Target, a DUF4174 domain-containing protein from Xaviernesmea oryzae (possibly a single domain of it): MFKSLVAEVLGVGSDPVESGASLRDFEWKYRVIAIFEDDDHVQATEQARRFLADPEDLRSRDLVLLSVGRDHVRALFGAGDALSAEAIRQDLDVAPGFFGLALIGKDGTVKLLIDRLVEPSDIFERIDQMPMRQNEMRH

Starting design, a minibinder of 94 residues: GAEEGIAALERLLDSLEAVPIKSERAQELRREISRLKRRYKRTRDPAIFAEAERTAEEAVREIGAEDPEAAAELIERLRELNVLPHLPRLRRLV

Predicted complex (target, then binder):
């Protein structure tokens, strides 16, 4: 029995990726931290541990935390397991294999994209300086 | 130099964050500006900057078609931040 061309092209075994499954589902609701996994997971695991040490700092800033592998996405905080790693990597122009960290604002734009471990407080300070965050904190 | 252009695009994207954009096309254009800025920062290719500028012009026009007051406020903020000299296509919208 032949597999359909669509399933093989999309690289999904039994379920094709739905149209529109992307970071856009978070726009105007959540900020996103995407951890791009290195092949041995050493840096990605450490970065995830740092962010998850205080989940209230994530919740108070409406953050979703994603781990993006070569071909899968795991939601480490919040939702996002249904997202496509390929689509995210294409959208952010991030090749697989090396550690990376992205911060995406509620407006859907990339605010930070770097290739080294960060302290969560540096990310939170960056978010706290954004115009939308400043307005949120007044209300 | 390229650093001034990168900074101008960053200020543009920060200013766009404050705009309540409802148009799906304008939101896609904002995301494209962000992608082009990252590519320009990496490559320093003037053709990429020119594309970012054209994309920004289209985004402002799309915002203005939906909400002319929001577009006017955006342009005024970009003037105040001294962004317009680096983005002449946007300067012409004034």
């Amino acid at each position: 029995m032949f597999k359909s061309l669509v399933a093989e092209v999309l690289g999904v075994g039994s379920d094709p990726v739905e149209s529109g499954a992307s970071l856009r589902d978070f726009e105007w609701k959540y900020r996103v931290i995407a951890i791009f996994e290195d092949d041995d997971h050493v840096q990605a695991t450490e970065q995830a541990r740092r962010f998850l040490a205080d989940p209230e700092d994530l919740r108070s800033r409406d953050l979703v935390l994603l781990s993006v592998g070569r071909d899968h996405v795991r939601a480490l905080f919040g939702a996002g397991d249904a997202l496509s790693a390929e689509a995210i990597r294409q959208d952010l122009d991030v090749a697989p294999g090396f550690f990376g960290l992205a911060l995406i604002g509620k407006d859907g734009t990339v605010k930070l994209l770097i290739d080294r471990l960060v302290e969560p407080s540096d990310i939170f300070e960056r978010i706290d300086q954004m115009p939308m965050r400043q307005n949120e904190m007044r209300h | 130099g390229a650093e001034e252009g990168i900074a101008a695009l960053e200020r543009l994207l920060d200013s766009l964050e404050a705009v309540p954009i409802k148009s799906e096309r304008a939101q896609e254009l904002r995301r494209e500006i962000s992608r082009l800025k990252r590519r320009y920062k990496r490559t320093r290719d003037p053709a990429i900057f020119a594309e970012a500028e054209r994309t920004a012009e289209e985004a402002v026009r799309e915002i203005g078609a939906e909400d002319p007051e929001a577009a006017a406020e955006l342009i005024e903020r970009l003037r105040e931040l001294n962004v317009l000299p680096h983005l002449p296509r946007l300067r012409r919208l004034v």

The site on the target spanned helices, strands and loops. It offered acidic side chains at Glu27, Asp91, Asp93 and Asp107, basic ones at Arg24 and Lys111, a small polar one at Thr109, and nonpolar surface at Trp28, Leu92, Val110, Pro131 and Met132. Every structure and effect described here was computed by a predictive model, and none was measured.

Each variant was made from, and compared with, the working design, meaning the best sequence found up to that point. At first this was the starting design, which the model could not place on the target with confidence.

The first variant combined L13F in the binder's first helix, V19L in the following loop and R42A in the second helix, and it was expected to bind more weakly than the working design. Two nonpolar side chains grew larger, while a long, positively charged one shrank to a methyl group. Neither sequence had a reliable position on the target, so contacts could not explain the loss, and no single substitution could be blamed.

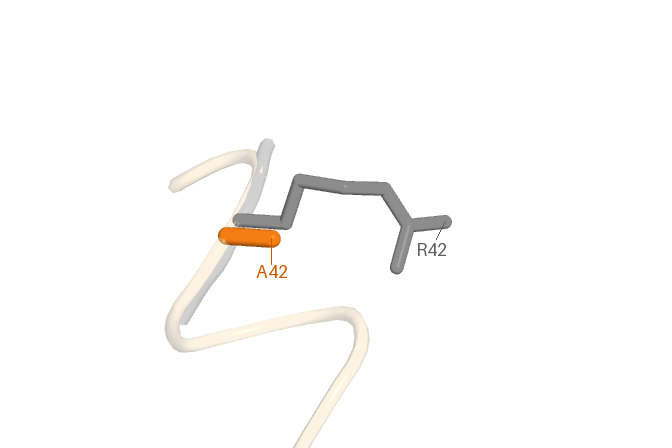
R42A, with the old binder laid onto the new pose, the old side chain in gray and the new in orange; target residues, blue in close-ups, are too distant to appear here. Here and below, any dashes link polar atoms that lie close in one sampled model; the text counts only contacts that most of the models share.

Per the model, E10Q probably lowered affinity for the target. Glutamine preserved the size and much of the polarity of Glu10, in the binder's first helix, but removed its negative charge. The binding arrangement was uncertain before and after, which left the reason unknown.

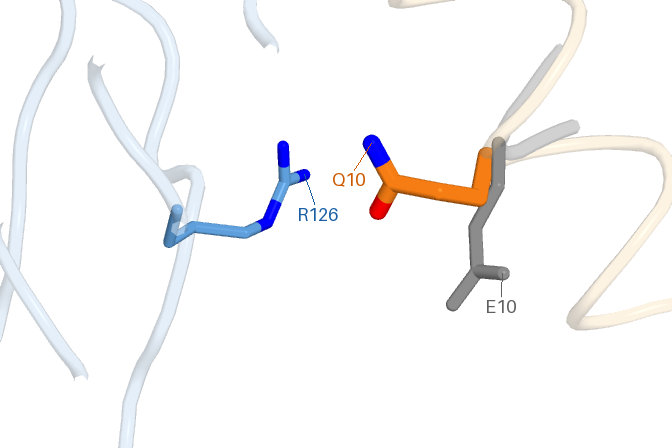
E10Q, shown with target Arg126.

For the E24I variant, predicted affinity held roughly steady. An acidic side chain near the start of the binder's second helix became branched and nonpolar, yet the model still could not settle where the binder sat. Without a gain, the substitution was not kept.

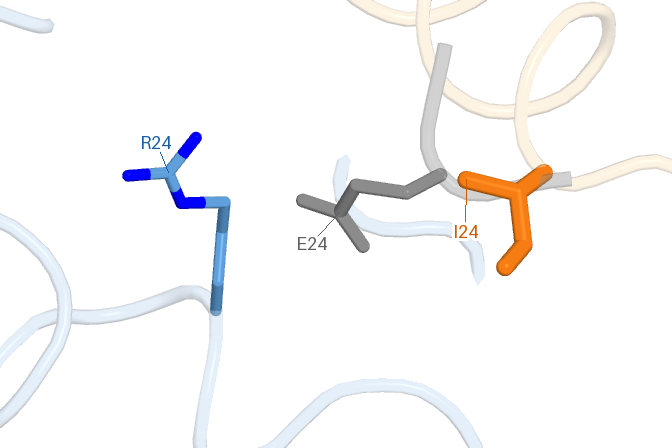
E24I, shown with target Arg24.

K37Y was evaluated next, and this binder was computed to bind more weakly than the working design. It exchanged a flexible, positively charged side chain on the second helix for a neutral aromatic ring. Charge and shape changed together, and there were no dependable contacts to show which mattered.

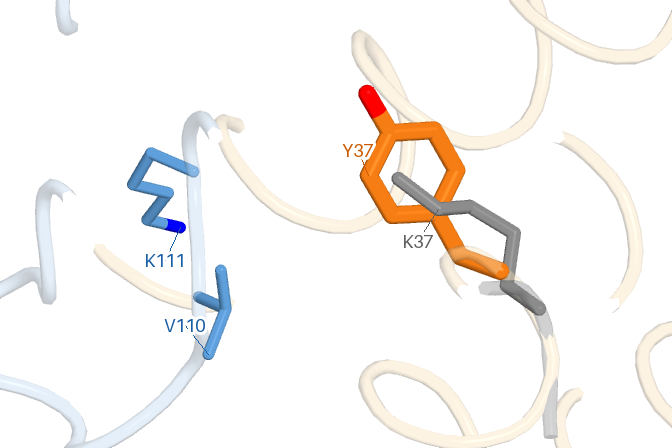
K37Y, with target Val110 and Lys111.

Given E17D, R35L and R38S, the variant was expected to fall short of the working design in binding the target. These substitutions shortened an acidic side chain on the binder's first helix and removed two positive charges from its second. The complex remained poorly defined, so the decline could be assigned only to the combination.

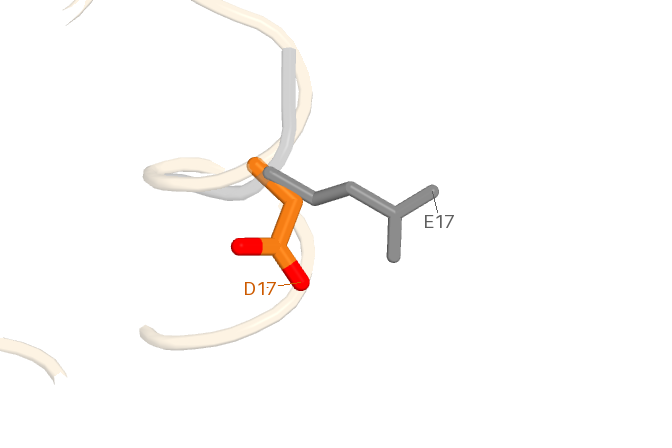
E17D, with the old binder laid onto the new pose and no target residue near enough to draw.

With L16M in place, the binder was predicted to hold the target more loosely. Methionine is nonpolar like the leucine it replaced in the first helix, though unbranched and more flexible. Again there was no trustworthy interface to interpret, and the starting sequence remained the working design.

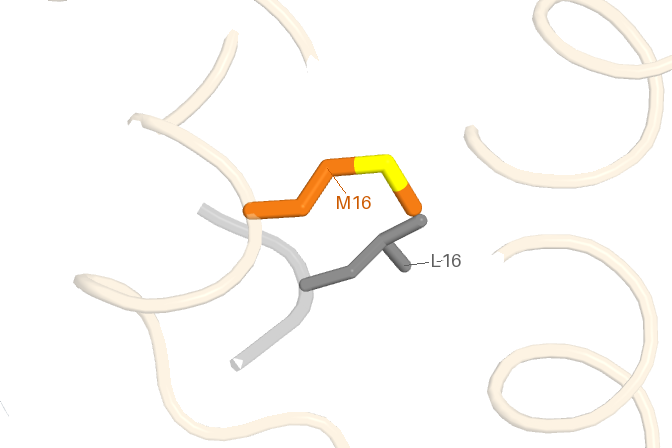
L16M, with no target residue near enough to draw.

A variant carrying D14E, I21H and Q27N was expected to bind the target far more tightly than the working design. The model now placed the binder with confidence. Binder Glu14, on the first helix, grazed target Pro131, and binder Asn27, on the second, lightly brushed target Glu27 and Trp28. His21, in the loop between those helices, made no consistent contact with the target.

Such light contacts did not explain so large a gain. Lengthening one side chain, shortening another and making the loop more polar may have helped the rest of the binding face to fit, but that was an inference, and the three effects were never separated. All three substitutions passed into the new working design.

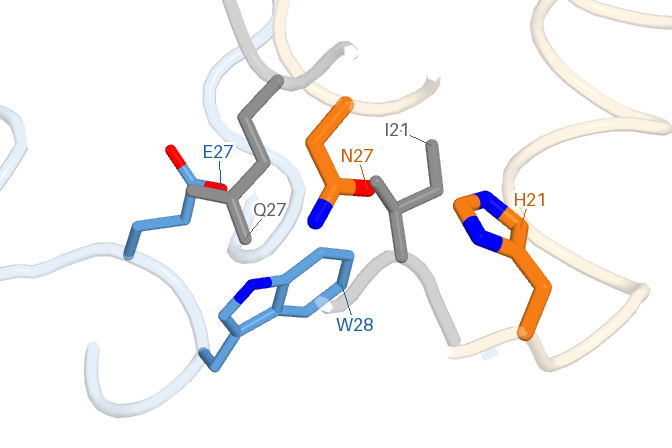
Q27N and I21H, with target Glu27 and Trp28.

According to the model, E14L probably reduced affinity. Binder Glu14 had only skimmed target Pro131, and leucine made similarly faint contact with Pro131 and Lys111. A nonpolar side chain generally pays off when it becomes well buried, which these contacts did not suggest. Leucine may thus have given up a charge suited to the edge of the interface for little packing in return. Glu14 stayed.

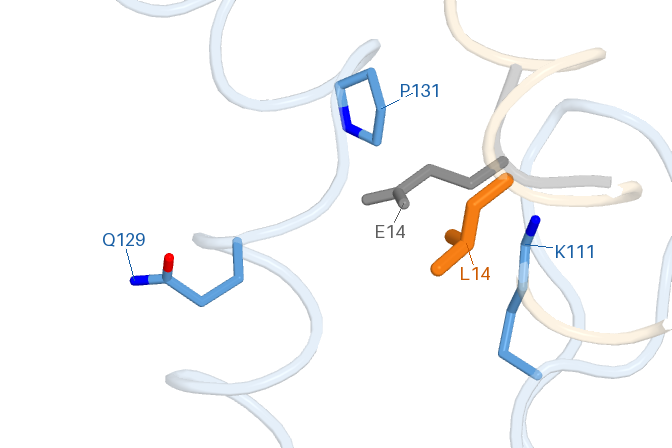
E14L, with target Lys111, Gln129 and Pro131.

For the S34W variant, computed affinity declined steeply. Ser34, on the binder's second helix, had rested against target Thr109 and formed a hydrogen bond to the backbone of target Val110. With tryptophan there, the model lost its confident placement of the binder. A serine that reaches its partner's backbone usually marks a close approach between the chains, so there was probably no room for a large double ring. The working design kept Ser34.

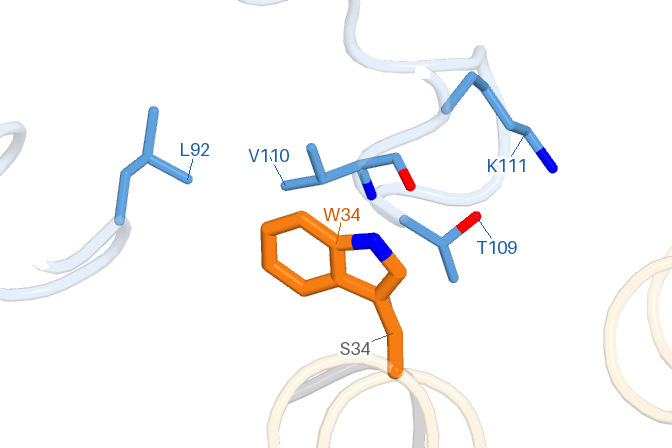
S34W laid onto the earlier design's pose, with target Leu92, Thr109, Val110 and Lys111.

When E17R was evaluated, the binder was predicted to bind far more weakly than the working design. Glu17, on the binder's first helix, had formed a salt bridge with target Lys111 and a hydrogen bond to the backbone of target Met132, while lying against Asp107, Pro131 and Met132. The arginine variant had no well-defined binding position.

Glu17 lay close to the like charge of target Asp107, which can make a charge reversal look attractive. However, arginine would face a like charge of its own in Lys111, and its side chain cannot accept a hydrogen bond as a carboxylate does. The favorable interactions of glutamate apparently outweighed the nearby repulsion, and it was retained.

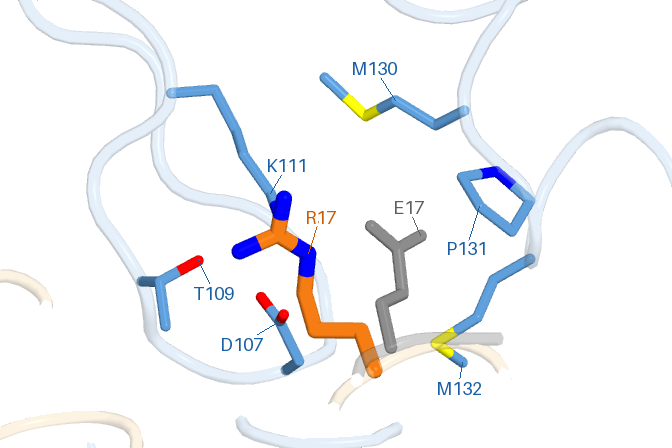
E17R laid onto the earlier design's pose, with target residues including Asp107, Lys111, Pro131 and Met132.

Given E17I, the variant was expected to fall far short of the working design in binding. Isoleucine removed the negative charge beside target Asp107 and could in principle have suited nonpolar Pro131 and Met132, but the model no longer found a convincing complex. Like arginine, it could not form the salt bridge to target Lys111. Together the two results suggested that this position depended on the carboxylate, and Glu17 again stayed.

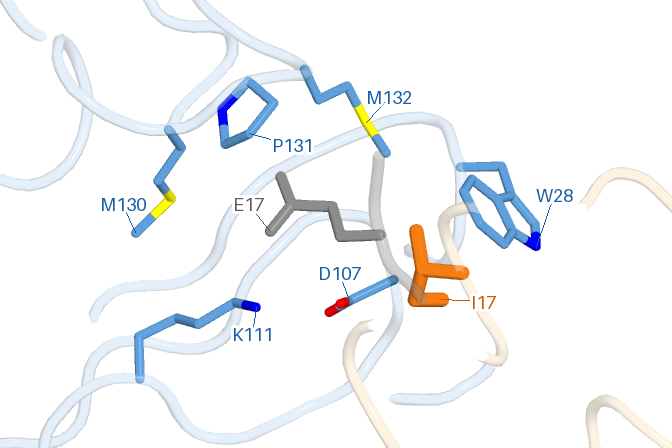
E17I, with target residues including Trp28, Asp107, Lys111 and Met132.

With R38H introduced, the binder was predicted to bind about as before. Arg38, on the binder's second helix, had lain against target Val110 and hydrogen bonded to the backbone of target Asp91. Histidine kept the packing and bonded to the backbone of Val110 instead. The exchange appeared to be an even one, suggesting that arginine's length and full positive charge were dispensable here. The working design was unchanged.

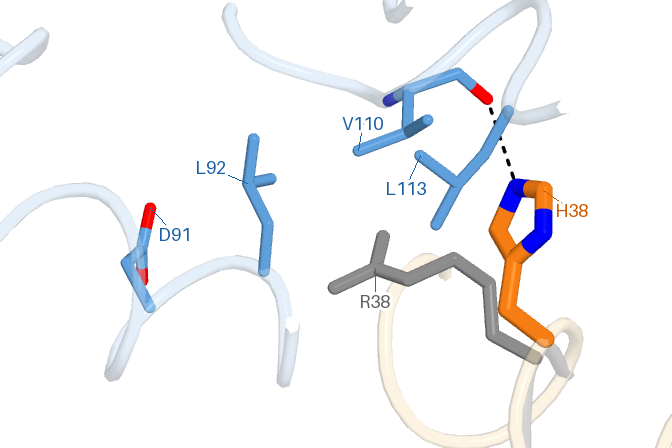
R38H, with target Asp91, Leu92, Val110 and Leu113.

Per the model, R38I probably boosted affinity by a large margin. Binder Ile38 gave up arginine's hydrogen bond to target Asp91 and packed against target Leu92 as well as Val110. Next to it, binder Lys37 gained a hydrogen bond to the Val110 backbone.

Leucine and valine present a nonpolar patch, and a compact, branched hydrocarbon plausibly matched it better than either arginine or histidine had. The new bond from Lys37 suggested that the helix also settled a little differently, a reminder to inspect the neighbors of a substituted residue. R38I was carried forward into the working design.

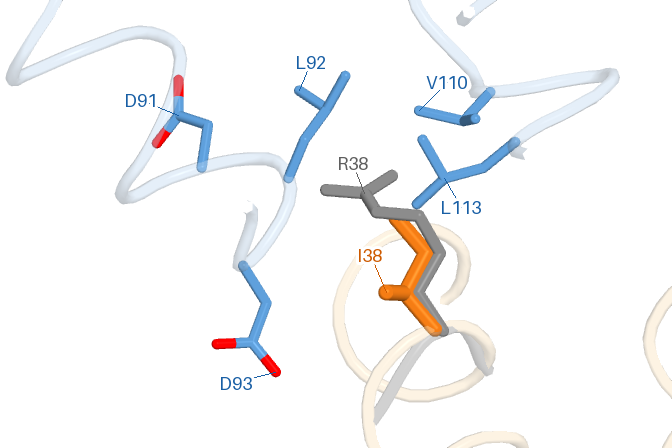
R38I, with the old binder laid onto the new pose, beside target Asp91, Leu92, Asp93, Val110 and Leu113.

For the S34R variant, modelled affinity dropped sharply. Binder Ser34 had still been nestled against target Thr109 and bonded to the Val110 backbone, whereas the arginine variant could not be positioned reliably. Arginine and tryptophan differ greatly in chemistry, but both are much larger than serine, so crowding was a likely common cause, perhaps along with loss of the hydrogen bond. The substitution was discarded.

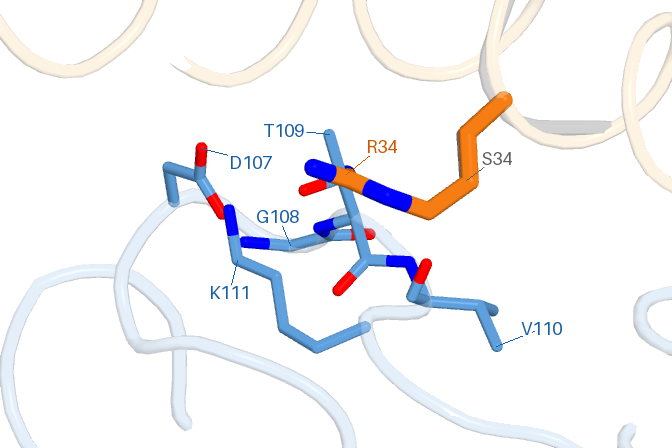
S34R laid onto the earlier design's pose, with target Asp107 through Lys111.

L16M was then evaluated in the updated working design, and predicted binding was about equally strong with or without it. Neither leucine nor methionine at this first-helix position touched the target consistently, which fitted a neutral result. The same substitution had been unfavorable in the starting sequence, showing that a computed effect can depend on the surrounding design. Leu16 was kept.

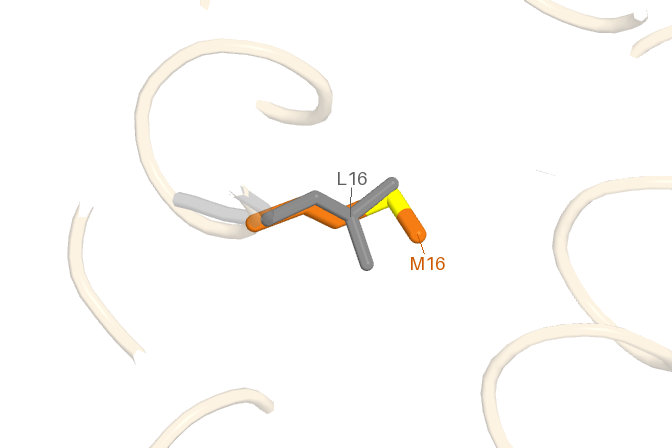
L16M, with no target residue close enough to be shown.

Given E14V, E17M and R42K, the variant was expected to bind far less well than the working design, and its placement became uncertain. Beforehand, binder Glu14 had packed against target Pro131, Glu17 had engaged target Lys111 and Met132, and Arg42 on the second helix had formed a salt bridge with target Asp93. Lysine preserved the positive charge at position 42, while valine and methionine each removed a carboxylate. Losing Glu17 was a plausible cause in view of the earlier single substitutions, though this variant could not isolate it. None of the three was kept.

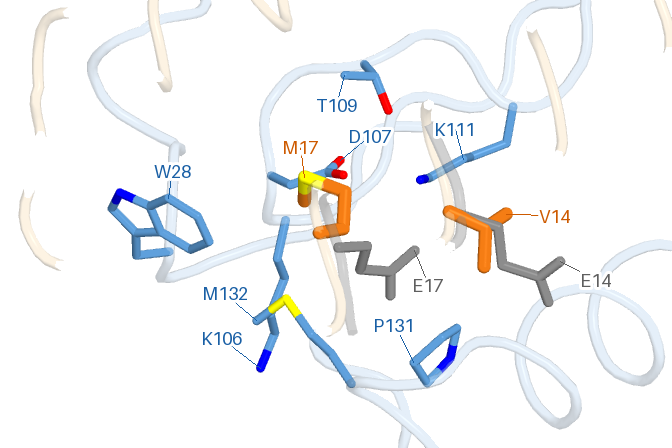
E17M and E14V laid onto the earlier design's pose, with target residues including Asp107, Lys111, Pro131 and Met132.

Once E17W, N27F and I38M were made, the binder was predicted to hold the target much more loosely. Tryptophan replaced the binder's salt-bridge partner for target Lys111, phenylalanine added bulk where Asn27 had only brushed target Glu27 and Trp28, and flexible methionine replaced the isoleucine fitted against target Leu92 and Val110. Any of these could have contributed, and the variant yielded no dependable complex in which to tell them apart. It was set aside.

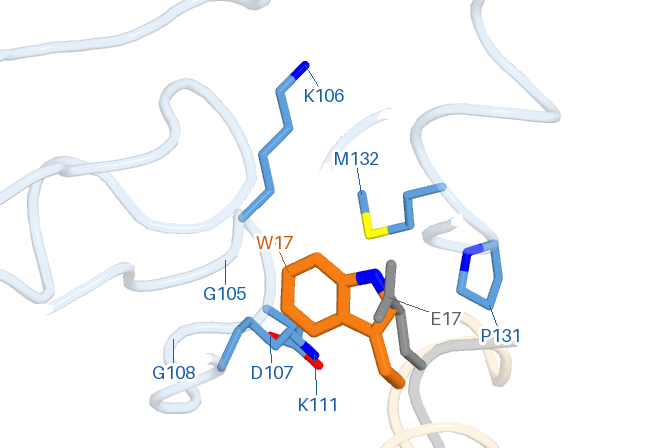
E17W laid onto the earlier design's pose, with target residues including Asp107, Gly108, Lys111 and Met132.

A variant with E14L, E17Y and R30K was expected to bind far more weakly than the working design. Arg30, on the binder's second helix, had formed a salt bridge with target Glu27, lain against Trp28, Asp107 and Thr109, and hydrogen bonded to the Asp107 backbone. Lysine retains the charge but lacks arginine's flat guanidinium group, which can pack and donate hydrogen bonds in several directions. Because binder Glu14 and Glu17 were also lost from beside target Pro131, the cost of R30K itself remained unknown. The model could not place this variant confidently, and it was dropped.

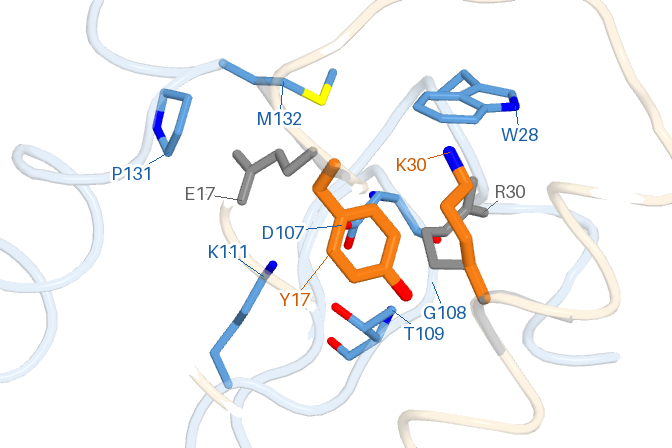
E17Y and R30K laid onto the earlier design's pose, with target residues including Trp28, Asp107, Thr109 and Lys111.

According to the model, L13Y probably lowered affinity severely. Leu13, on the binder's first helix, had made only glancing contact with target Asp107 and Thr109, yet tyrosine left the binding arrangement unresolved. Those contacts alone did not account for the size of the loss. An aromatic ring may have crowded the interface or disturbed the binder's own helix packing, an idea consistent with the earlier decline of the combination containing L13F. Leu13 was retained.

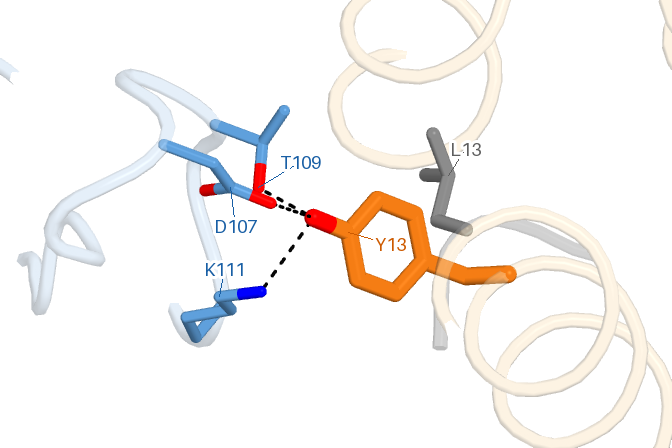
L13Y, with target Asp107, Thr109 and Lys111.

The best design overall carried D14E, I21H, Q27N and R38I. It had a confidently modelled interface and was predicted to bind far better than the starting design.

Its sequence was: GAEEGIAALERLLESLEAVPHKSERANELRREISRLKIRYKRTRDPAIFAEAERTAEEAVREIGAEDPEAAAELIERLRELNVLPHLPRLRRLV

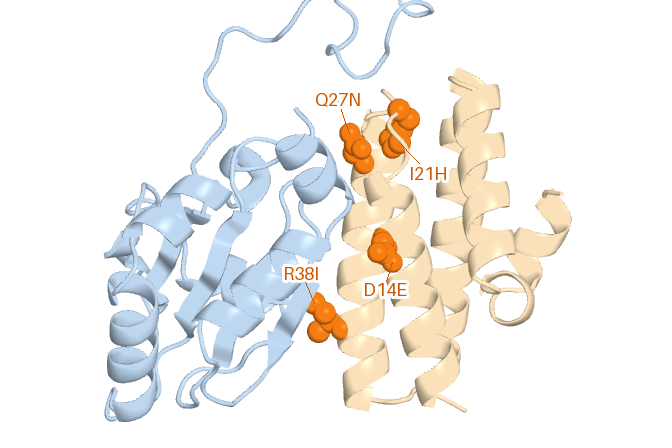
The whole final complex, with the target in pale blue, the binder in pale orange and the side chains that differ from the start as orange spheres.

Against this target, the predictions favored two helices presenting matched charges, hydrogen bonds to the target's backbone and a small nonpolar patch. On the binder's first helix, the clearest preference was for glutamate at position 17, pairing with target Lys111 and the Met132 backbone despite the nearness of Asp107. Binder Glu14 and Ala18 rested against target Pro131, with glutamate preferred to leucine at position 14. Glu14, His21 and Asn27 brought their gain as a group, so the predictions supported keeping them together.

On the second helix, the predictions favored a small serine at position 34, close against target Thr109 and Val110, and a branched, nonpolar isoleucine at position 38 against target Leu92 and Val110, with binder Lys37 bonding to the backbone alongside. Salt bridges flanked this region, joining binder Glu24 to target Arg24, binder Arg30 and Arg31 to target Glu27, and binder Arg42 to target Asp93. Their individual worth was less certain, since none was changed alone in a confidently placed design, and Arg31 also lay near the like charge of target Arg24.

The predictions argued against bulky side chains at binder position 34, tyrosine at position 13, and trading the carboxylate of Glu17 for a positive or nonpolar group. Added nonpolar character was clearly rewarded only at position 38, where it met a matching nonpolar surface on the target.